A binder at this site on the fruit fly Chemosensory protein B 38b faces a mixed chemical problem. A loop presents a methionine and a phenylalanine among polar backbone groups and charged side chains, so hydrophobic surface must be covered without stranding its neighbours from hydrogen-bond partners.

Target sequence: MIRGLVILVLALANTWATDYNALIDDEGIYVKCSEAPAGTLGPRDVFNIDNMVMHMEPEGIYVSGNMTVKLNFLPSDRISARFSVMHYERGSWQPTMFNLHSPNFCEVMFDEDQYWFKYWFRYIRNKEEIREKCLKVKDTVLVYDEFLMVLHLENVNTSNLQGRYKAVITLEAFDEHNVRRPSSLCVEIRGDLERVT

Starting nanobody: EVQLVESGGGLVQPGGSLTLSCAASGFTFSKANLAWYRQAPGKKRELVAFIDTDGITYYMDSVKGRFTISRDNAKNSVYLQMNSLRAEDTAVYYCAALPQNSINLSWGQGTLVTVSS

Folding the sequences together gives this model.
């Protein structure tokens, strides 16, 4: 009886735990936010990405190339990052609790526990140069050897995540007096989460 | 071991007030987003409010101006102040945490709030 109950409980838990595939829109990952304040910069205003290559395959996105910084900031400037996931519900984008603010992004850019590291910054070949310069030095090149960005979420126990989402990434620079520079970046990545049966 | 323990639920009259509390352990509380969800009988669990690590808050439309979420990092606790309660607020209320870099919420056991005339 107890063994049969444990098996039943595991089976019920298994119906709540599922995998998801993320299906990124054709516009890709270099899209300026559609609902940003006037004067907000897009990714192509901040980075030269002409030498970045992306190939969509069944197992994920193969990424390689060089990304070059286009803007200058002072070494004392603070880069603040916000990463937000929004859910499209009932005709509008609704915030979710998948929301992360890093007020000192340069200090944590290569923190191995972070999503931005796991999916992007980990694959920079010249990490020591970028750790020193962050994104503050014009003409700095972020060098990416080819890697696979896996678009698969495993063992999700949260409520049903199937639906339409966007990731919103905002970078802002602040001077030593905590005054925001006018060069704010907003990147928007739209896609869908589909349950894997 | 992540643990979230809710308290403060009960029976209250329409227009009344309750404060829900949630004591947390087993993760770095200051690096987690915190939320209150609720589930009425026969309905889907819905997000009521959340508060991020910077103290930025969000509320569902039906509770704006009546409910206030807050956190106390020194006490590893998150609160929901519920004012001007209505019958449609009757539900089991759940504390939830999203630790940094998790895609899975951690859930409390729930506390029942009944708003009844």
């Amino acid at each position: 009886m107890i063994r049969g109950l444990v098996i039943l409980v595991l089976a019920l838990a298994n119906t709540w735990a599922t995998d998801y595939n993320a299906l990124i829109d054709d516009e890709g990952i270099y899209v300026k936010c559609s609902e940003a304040p006037a004067g907000t910069l897009g990714p192509r205003d901040v980075f030269n990405i002409d030498n970045m290559v992306m190939h969509m395959e069944p197992e994920g996105i193969y990424v390689s190339g060089n990304m070059t910084v286009k803007l200058n900031f002072l070494p004392s400037d603070r880069i603040s990052a916000r990463f937000s996931v929004m859910h499209y519900e009932r005709g509008s984008w609704q915030p979710t609790m998948f929301n992360l603010h890093s007020p000192n992004f340069c200090e944590v850019m290569f923190d191995e526990d972070q999503y931005w590291f796991k999916y992007w910054f980990r694959y920079i070949r010249n990490k020591e140069e970028i750790r020193e310069k962050c994104l503050k030095v014009k003409d700095t090149v972020l060098v990416y050897d080819e890697f696979l960005m896996v678009l698969h979420l495993e063992n999700v126990n949260t409520s049903n995540l199937q639906g339409r989402y966007k990731a919103v990434i905002t970078l802002e620079a602040f001077d030593e007096h905590n005054v925001r520079r006018p060069s704010s970046l907003c990147v928007e990545i739209r896609g869908d989460l589909e349950r894997v049966t | 071991e992540v643990q979230l323990v809710e308290s403060g639920g009960g029976l209250v009259q329409p227009g009344g007030s309750l404060t829900l509390s949630c004591a947390a352990s087993g993760f770095t509380f200051s690096k987690a987003n915190l939320a209150w969800y609720r589930q009425a009988p026969g309905k889907k669990r819905e997000l009521v409010a959340f508060i991020d690590t910077d103290g930025i808050t969000y509320y569902m439309d039906s509770v704006k101006g009546r409910f206030t979420i807050s956190r106390d990092n020194a006490k590893n606790s998150v609160y929901l102040q519920m004012n001007s309660l209505r019958a449609e607020d009757t539900a089991v209320y759940y504390c939830a945490a999203l630790p940094q870099n998790s895609i899975n919420l951690s859930w409390g056991q729930g506390t029942l709030v009944t708003v009844s005339s």

Numbering is sequential along each chain and follows no antibody scheme; mutations always refer to the binder. All structures and binding outcomes are computational estimates, and none has been measured.

## Round 1: p.Asp54Ser

Relative to the starting design, the first incumbent, p.Asp54Ser is predicted to bind about the same and is not kept. In CDR2, aspartate forms a salt bridge with target Arg82 and hydrogen-bonds and packs with target His101. Serine only grazes His101, and hydrogen bonds from binder Asp52 and Ile103 also disappear. The contacts do not explain why these losses cost so little.

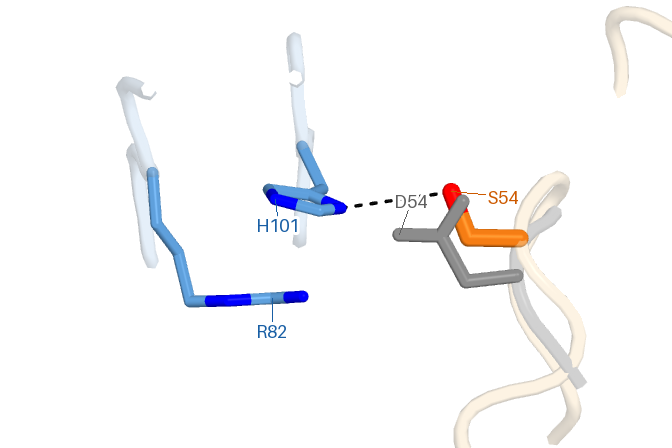
p.Asp54Ser beside target Arg82 and His101, with the old side chain gray, the new one orange and target residues blue. The close-ups each come from a single predicted structure, whose polar contacts are dashed; a bond that most other predictions lack is treated as absent in the text.

## Round 2: p.Gln100Tyr

Incorporating p.Gln100Tyr is expected to leave affinity much as it is, so the incumbent stays. The CDR3 glutamine just reaches target Gln114, whereas tyrosine lies against it and forms a hydrogen bond. That bond may merely replace one with water.

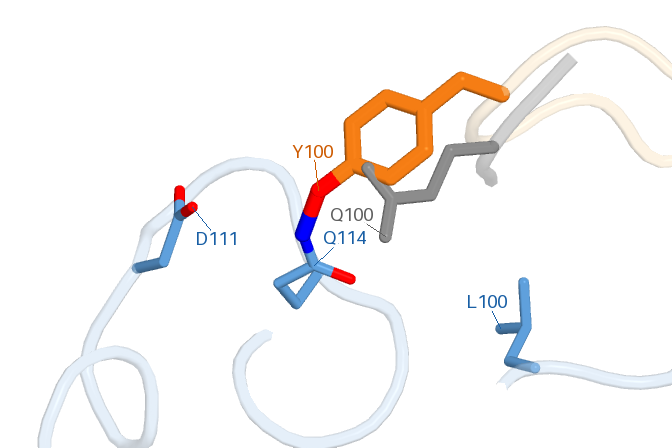
p.Gln100Tyr with target Leu100, Asp111 and Gln114.

## Round 3: p.Ser102Glu

Under p.Ser102Glu, the modelled interaction is essentially unaffected, and the mutation is dropped. This CDR3 serine brushes target Phe98 and Tyr115. Glutamate hydrogen-bonds to Tyr115 through its own backbone, with no evident partner for the added charge.

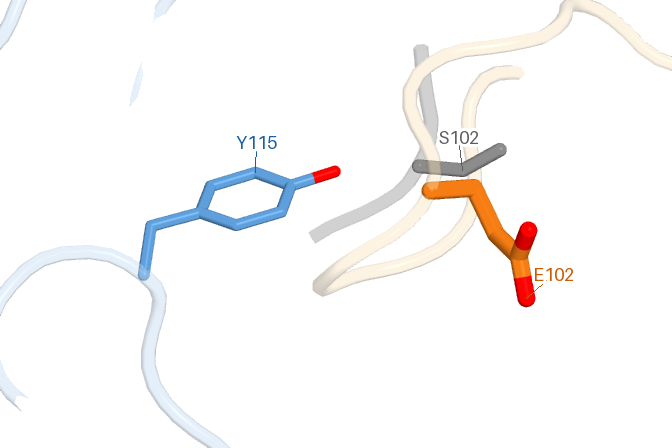
p.Ser102Glu beside target Tyr115.

## Round 4: p.Asp52Lys/p.Tyr58Phe

For predicted binding, p.Asp52Lys/p.Tyr58Phe is very harmful, and this CDR2 pair is discarded. Binder Asp52 has a salt bridge to target Arg82 and a hydrogen bond to target Asn99; lysine only rests against Asn99. Binder Asp54 also loses its hold on target Arg82 and His101, while either ring at position 58 covers target Pro95. Repulsion between lysine and Arg82 is plausible, but neither mutation is tested alone.

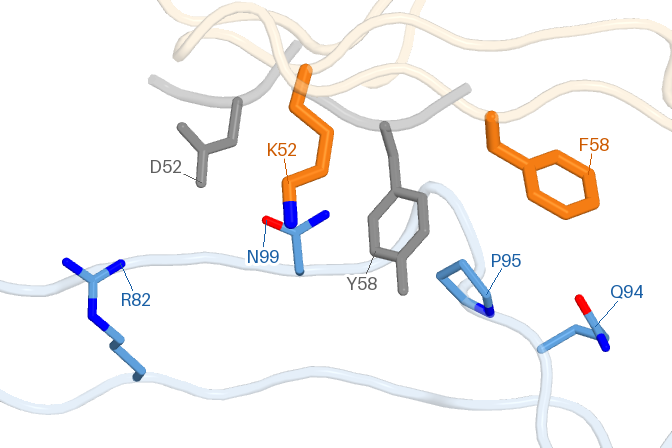
p.Asp52Lys/p.Tyr58Phe with target Arg82, Gln94, Pro95 and Asn99.

## Round 5: p.Leu105Lys

Given p.Leu105Lys, expected binding is about unaltered, and the incumbent stands. Both side chains at this CDR3 position lie against target Met97, although binder Asp52 loses its hydrogen bond to target Asn99. Lysine's hydrocarbon stem may stand in for leucine.

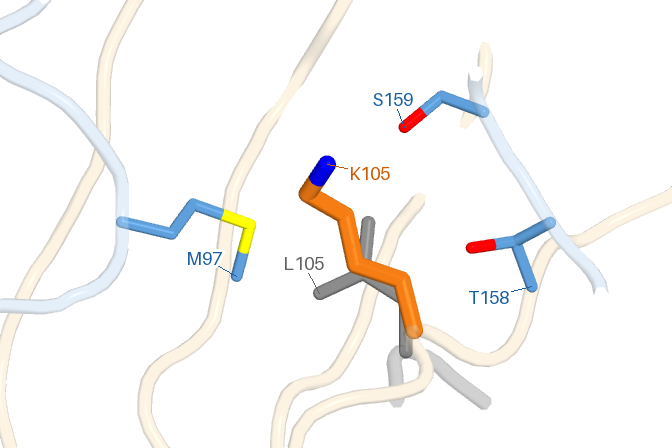
p.Leu105Lys with target Met97, Thr158 and Ser159.

## Round 6: p.Ser102Arg/p.Leu105Phe

Relative to the incumbent, p.Ser102Arg/p.Leu105Phe is predicted to bind better, and both mutations are carried forward. Binder Arg102 gains the backbone hydrogen bond to target Tyr115 that glutamate also makes. Binder Phe105 extends leucine's packing from target Met97 to Phe98 and Thr158, and its backbone bonds to target Asn157. Binder Tyr37 loses its packing and Asp52 its hydrogen bond. The ring's broader coverage is an attractive explanation, but the gain belongs to the pair.

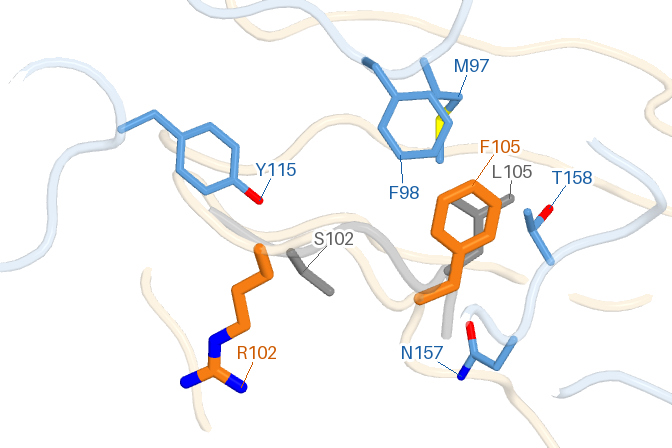
p.Ser102Arg/p.Leu105Phe with target Met97, Phe98, Tyr115, Asn157 and Thr158.

## Round 7: p.Asn33Gln

Incorporating p.Asn33Gln sharply reduces predicted affinity, so asparagine stays. From CDR1, it hydrogen-bonds to the backbone of target Met97 and Asn99. Glutamine keeps the Asn99 bond but only packs against Met97, and new contacts from binder Asp52 and Asn101 do not compensate. The extra methylene probably puts the amide out of register.

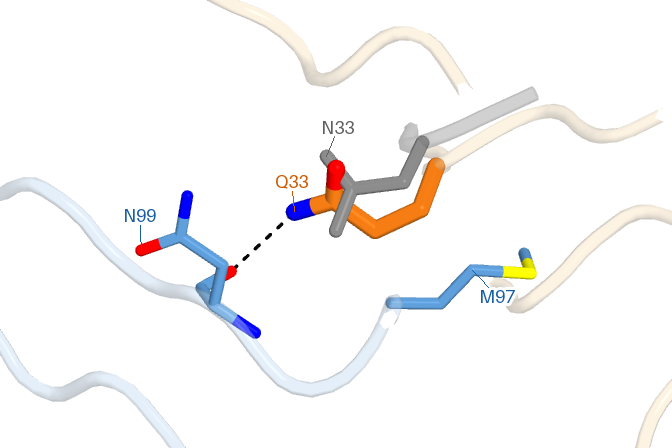
p.Asn33Gln beside target Met97 and Asn99.

## Round 8: p.Asn33Ser

With p.Asn33Ser, the computed interaction is disfavoured, and the mutation is rejected. Serine touches target Met97 but makes neither of asparagine's bonds to the target backbone. Polarity alone seems insufficient without suitable reach and geometry.

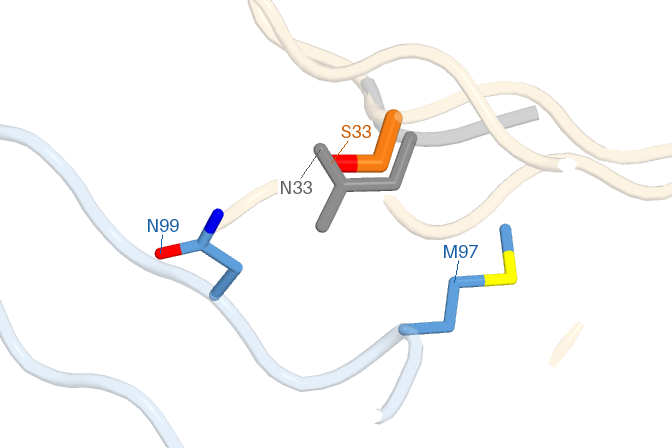
p.Asn33Ser beside target Met97 and Asn99.

## Round 9: p.Ala35Trp

For modelled binding, p.Ala35Trp is severely damaging and is not kept. The CDR1 alanine sits against target Met97, where an indole probably has no room. The variant yields no reliable bound arrangement, so a clash remains an inference.

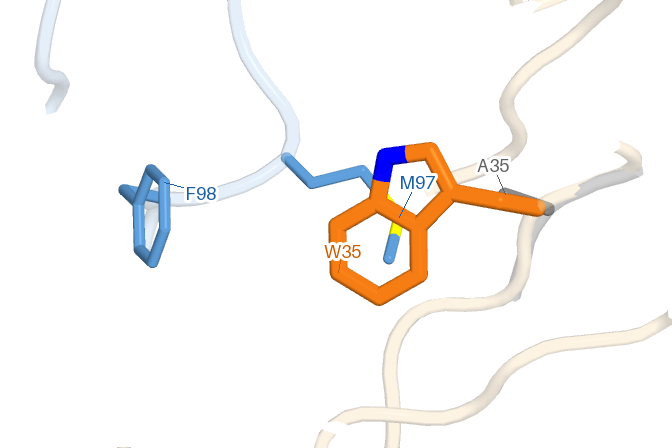
p.Ala35Trp laid onto the incumbent's pose, with target Met97 and Phe98.

## Round 10: p.Pro99Gln

Given p.Pro99Gln, binding is expected to improve, and this variant becomes the incumbent. The CDR3 proline has no consistent target contact, and glutamine only skims target Tyr115, which hardly explains the gain. Releasing proline's backbone constraint may let the loop settle more comfortably.

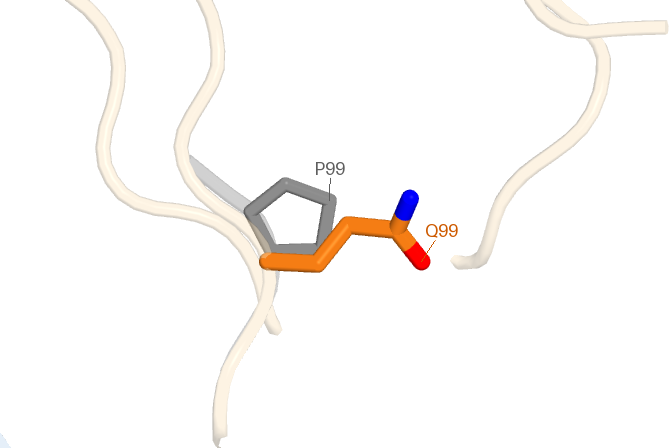
p.Pro99Gln, with no target residue near enough to be drawn.

## Round 11: p.Asp54Thr

Compared with the incumbent, p.Asp54Thr is predicted to bind worse and is dropped. Threonine still packs against target His101 but gives up the hydrogen bond to it and the salt bridge to target Arg82, while binder Asp52 regains its bond to target Asn99. Serine's earlier tolerance suggests that lost charge is not the whole reason; threonine's branching or the altered CDR3 background may contribute.

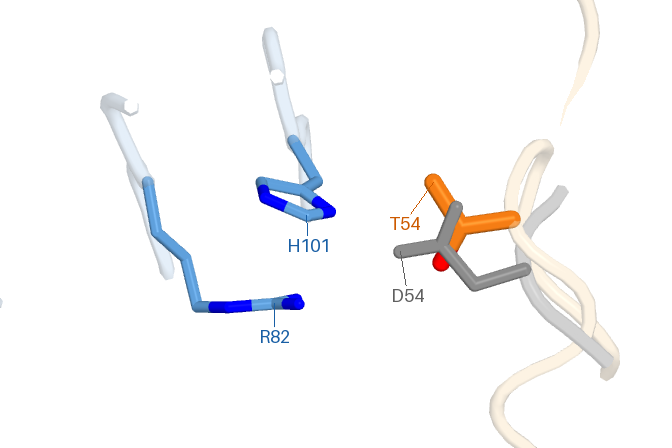
p.Asp54Thr beside target Arg82 and His101.

## Round 12: p.Phe105Ala

Incorporating p.Phe105Ala is expected to reduce affinity greatly, so phenylalanine is retained. Alanine scarcely reaches target Met97 and Thr158, and loses both the packing on target Phe98 and the backbone bond to target Asn157. Binder Asn33, Asn101 and Trp107 also shed contacts, though Tyr37 returns to target Met97. The ring appears to support the surrounding interface as well as filling its own space.

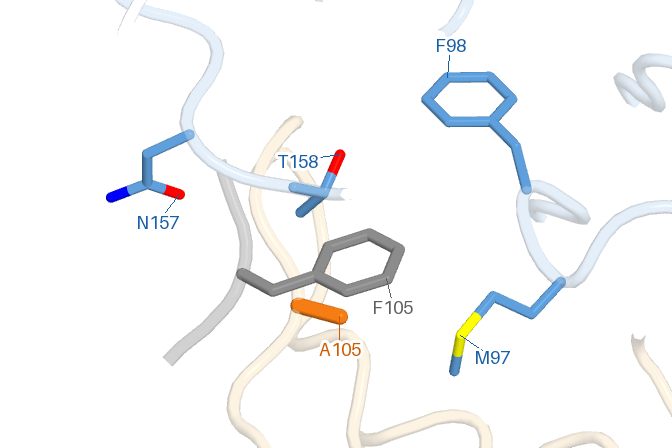
p.Phe105Ala with target Met97, Phe98, Asn157 and Thr158.

## Round 13: p.Asn101Gly

Under p.Asn101Gly, the predicted interaction is favoured, and the mutation joins the incumbent. Glycine keeps this CDR3 position's backbone hydrogen bond to target Lys118 but no longer lies against target Asp113. That aspartate now forms a salt bridge with binder Lys31 and bonds and packs with binder Gln100, while binder Asn104 loses its packing on target Val156. Removing a side chain seems to admit better partners for the acid.

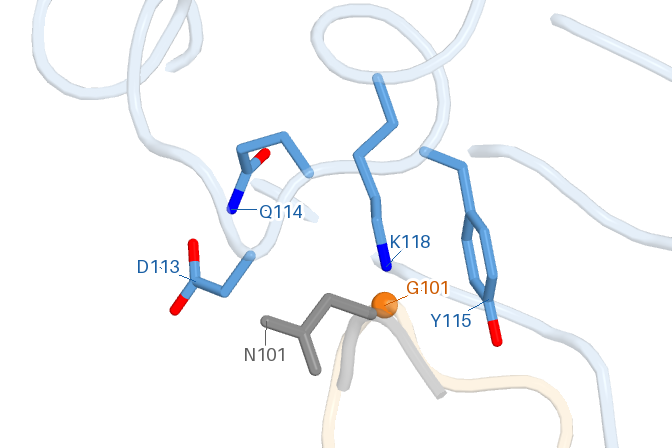
p.Asn101Gly with target Asp113, Gln114, Tyr115 and Lys118.

## Round 14: p.Leu34Met

For computed binding, p.Leu34Met is largely inconsequential and is not adopted. Either side chain at this CDR1 position has only marginal contact with target Met97. New packing between binder Trp107 and target Trp16 brings no evident benefit.

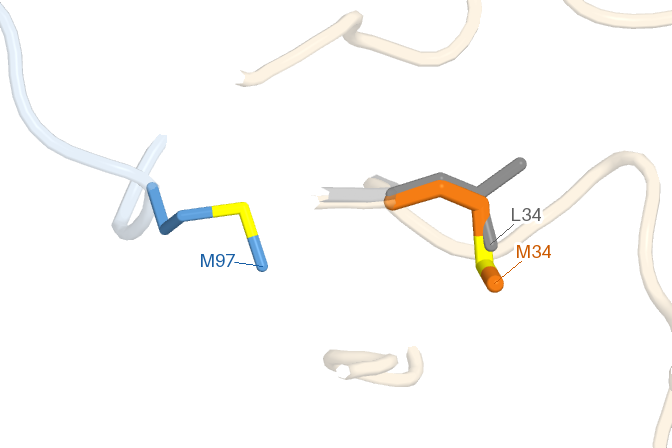
p.Leu34Met beside target Met97.

## Round 15: p.Asn33Gly/p.Leu98Arg

Given p.Asn33Gly/p.Leu98Arg, expected binding is greatly diminished, and the incumbent stands. Glycine forfeits asparagine's contacts with target Met97 and Asn99. In CDR3, leucine covers target Met97 and Phe98; arginine keeps the Phe98 contact but trades Met97 packing for a bond to its backbone. Binder Lys31 and Gln100 release target Asp113, although binder Ile103 and Asn104 gain packing. Losing the amide or placing charge on a hydrophobic patch could each be responsible.

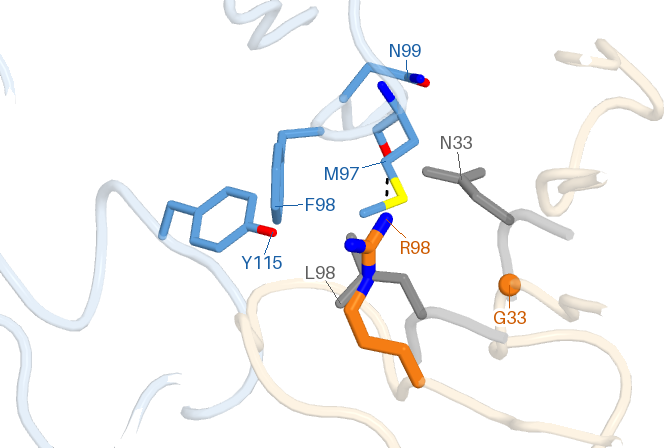
p.Asn33Gly/p.Leu98Arg with target Met97, Phe98, Asn99 and Tyr115.

## Round 16: p.Asp52Ser

Relative to the incumbent, p.Asp52Ser is modelled to bind about the same and is left out. In this background the aspartate only grazes target Arg82 and Asn99, and serine still grazes Asn99, so there is apparently little to lose.

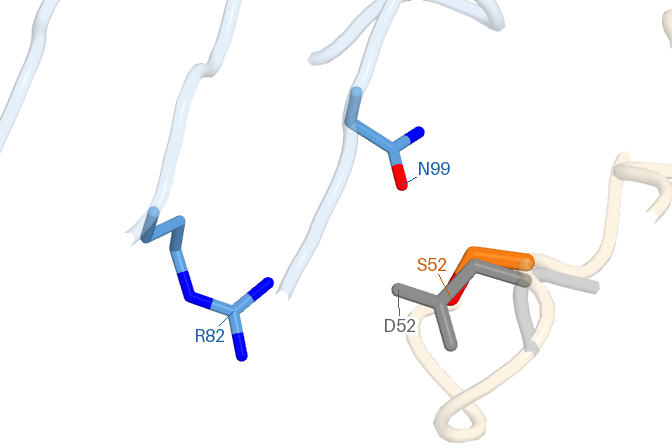
p.Asp52Ser beside target Arg82 and Asn99.

## Round 17: p.Asn33Ser/p.Asp54Tyr

Incorporating p.Asn33Ser/p.Asp54Tyr steeply lowers predicted affinity, and neither is kept. Serine again lacks the bonds to the backbone of target Met97 and Asn99. Tyrosine bonds to the backbone of target His101 and lies against that residue and target Pro103, but sacrifices the salt bridge to target Arg82. The serine mutation alone is unfavourable in an earlier background; tyrosine's share is unresolved.

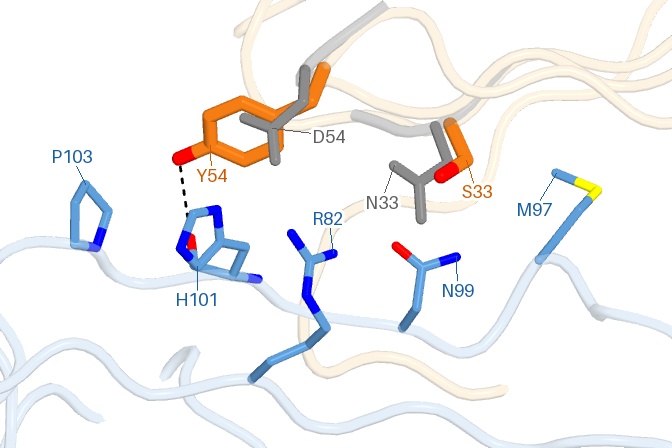
p.Asn33Ser/p.Asp54Tyr with target Arg82, Met97, Asn99, His101 and Pro103.

## Round 18: p.Leu34Lys

Under p.Leu34Lys, the modelled interaction is essentially unaffected, and leucine stays. Lysine, like leucine and methionine, hardly meets target Met97, suggesting that this side chain lies outside the working interface.

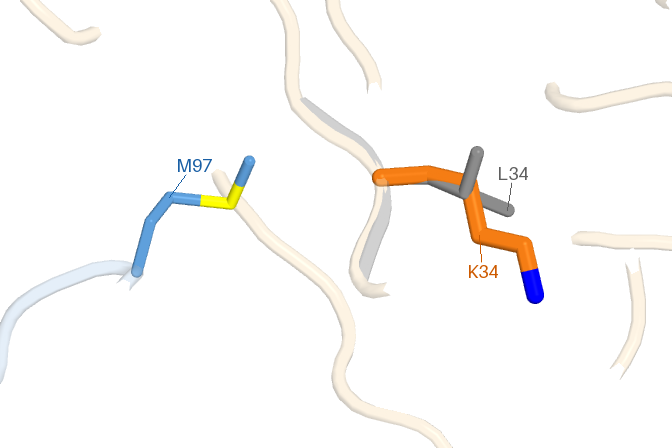
p.Leu34Lys beside target Met97.

## The resulting design

The best design carries p.Pro99Gln/p.Asn101Gly/p.Ser102Arg/p.Leu105Phe, all in CDR3. It is predicted to bind far better than the start, with a confidently modelled interface.

Final sequence: EVQLVESGGGLVQPGGSLTLSCAASGFTFSKANLAWYRQAPGKKRELVAFIDTDGITYYMDSVKGRFTISRDNAKNSVYLQMNSLRAEDTAVYYCAALQQGRINFSWGQGTLVTVSS

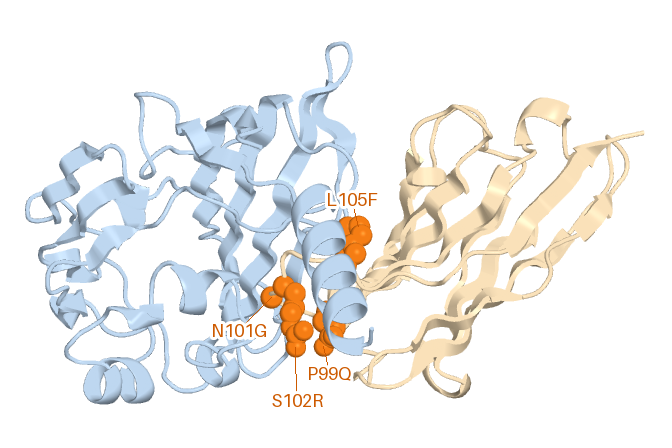
The whole final complex, with the target pale blue, the binder pale orange and the mutated side chains as orange spheres.

## What this target wants

The predictions favour hydrophobic cover over target Pro95 to Phe98, centred on Met97. Binder Phe105 and a compact Ala35 have the clearest support, while Phe50, Tyr58 and Leu98 complete the cover but are not tested individually. Beside it, they favour asparagine at binder position 33, whose amide appears sized for the target backbone. Binder Asn104 and Trp107 add bonds to the backbone around target Asn157.

In CDR3, glutamine is preferred to proline at 99, and glycine at 101 seems to open target Asp113 to binder Lys31 and Gln100. Binder Arg102 bonds through its backbone, so a need for its charge is unproven. Aspartate is a sound choice at binder position 54, facing target Arg82 and His101, although serine is tolerated in the starting background. Binder position 34 accepts methionine or lysine, and 52 accepts serine.

The predictions argue against replacing binder Asn33, putting a bulky ring at 35, cutting 105 down to alanine or using threonine at 54. Positive charge at 52 or 98 is also suspect, though only on the evidence of paired mutations.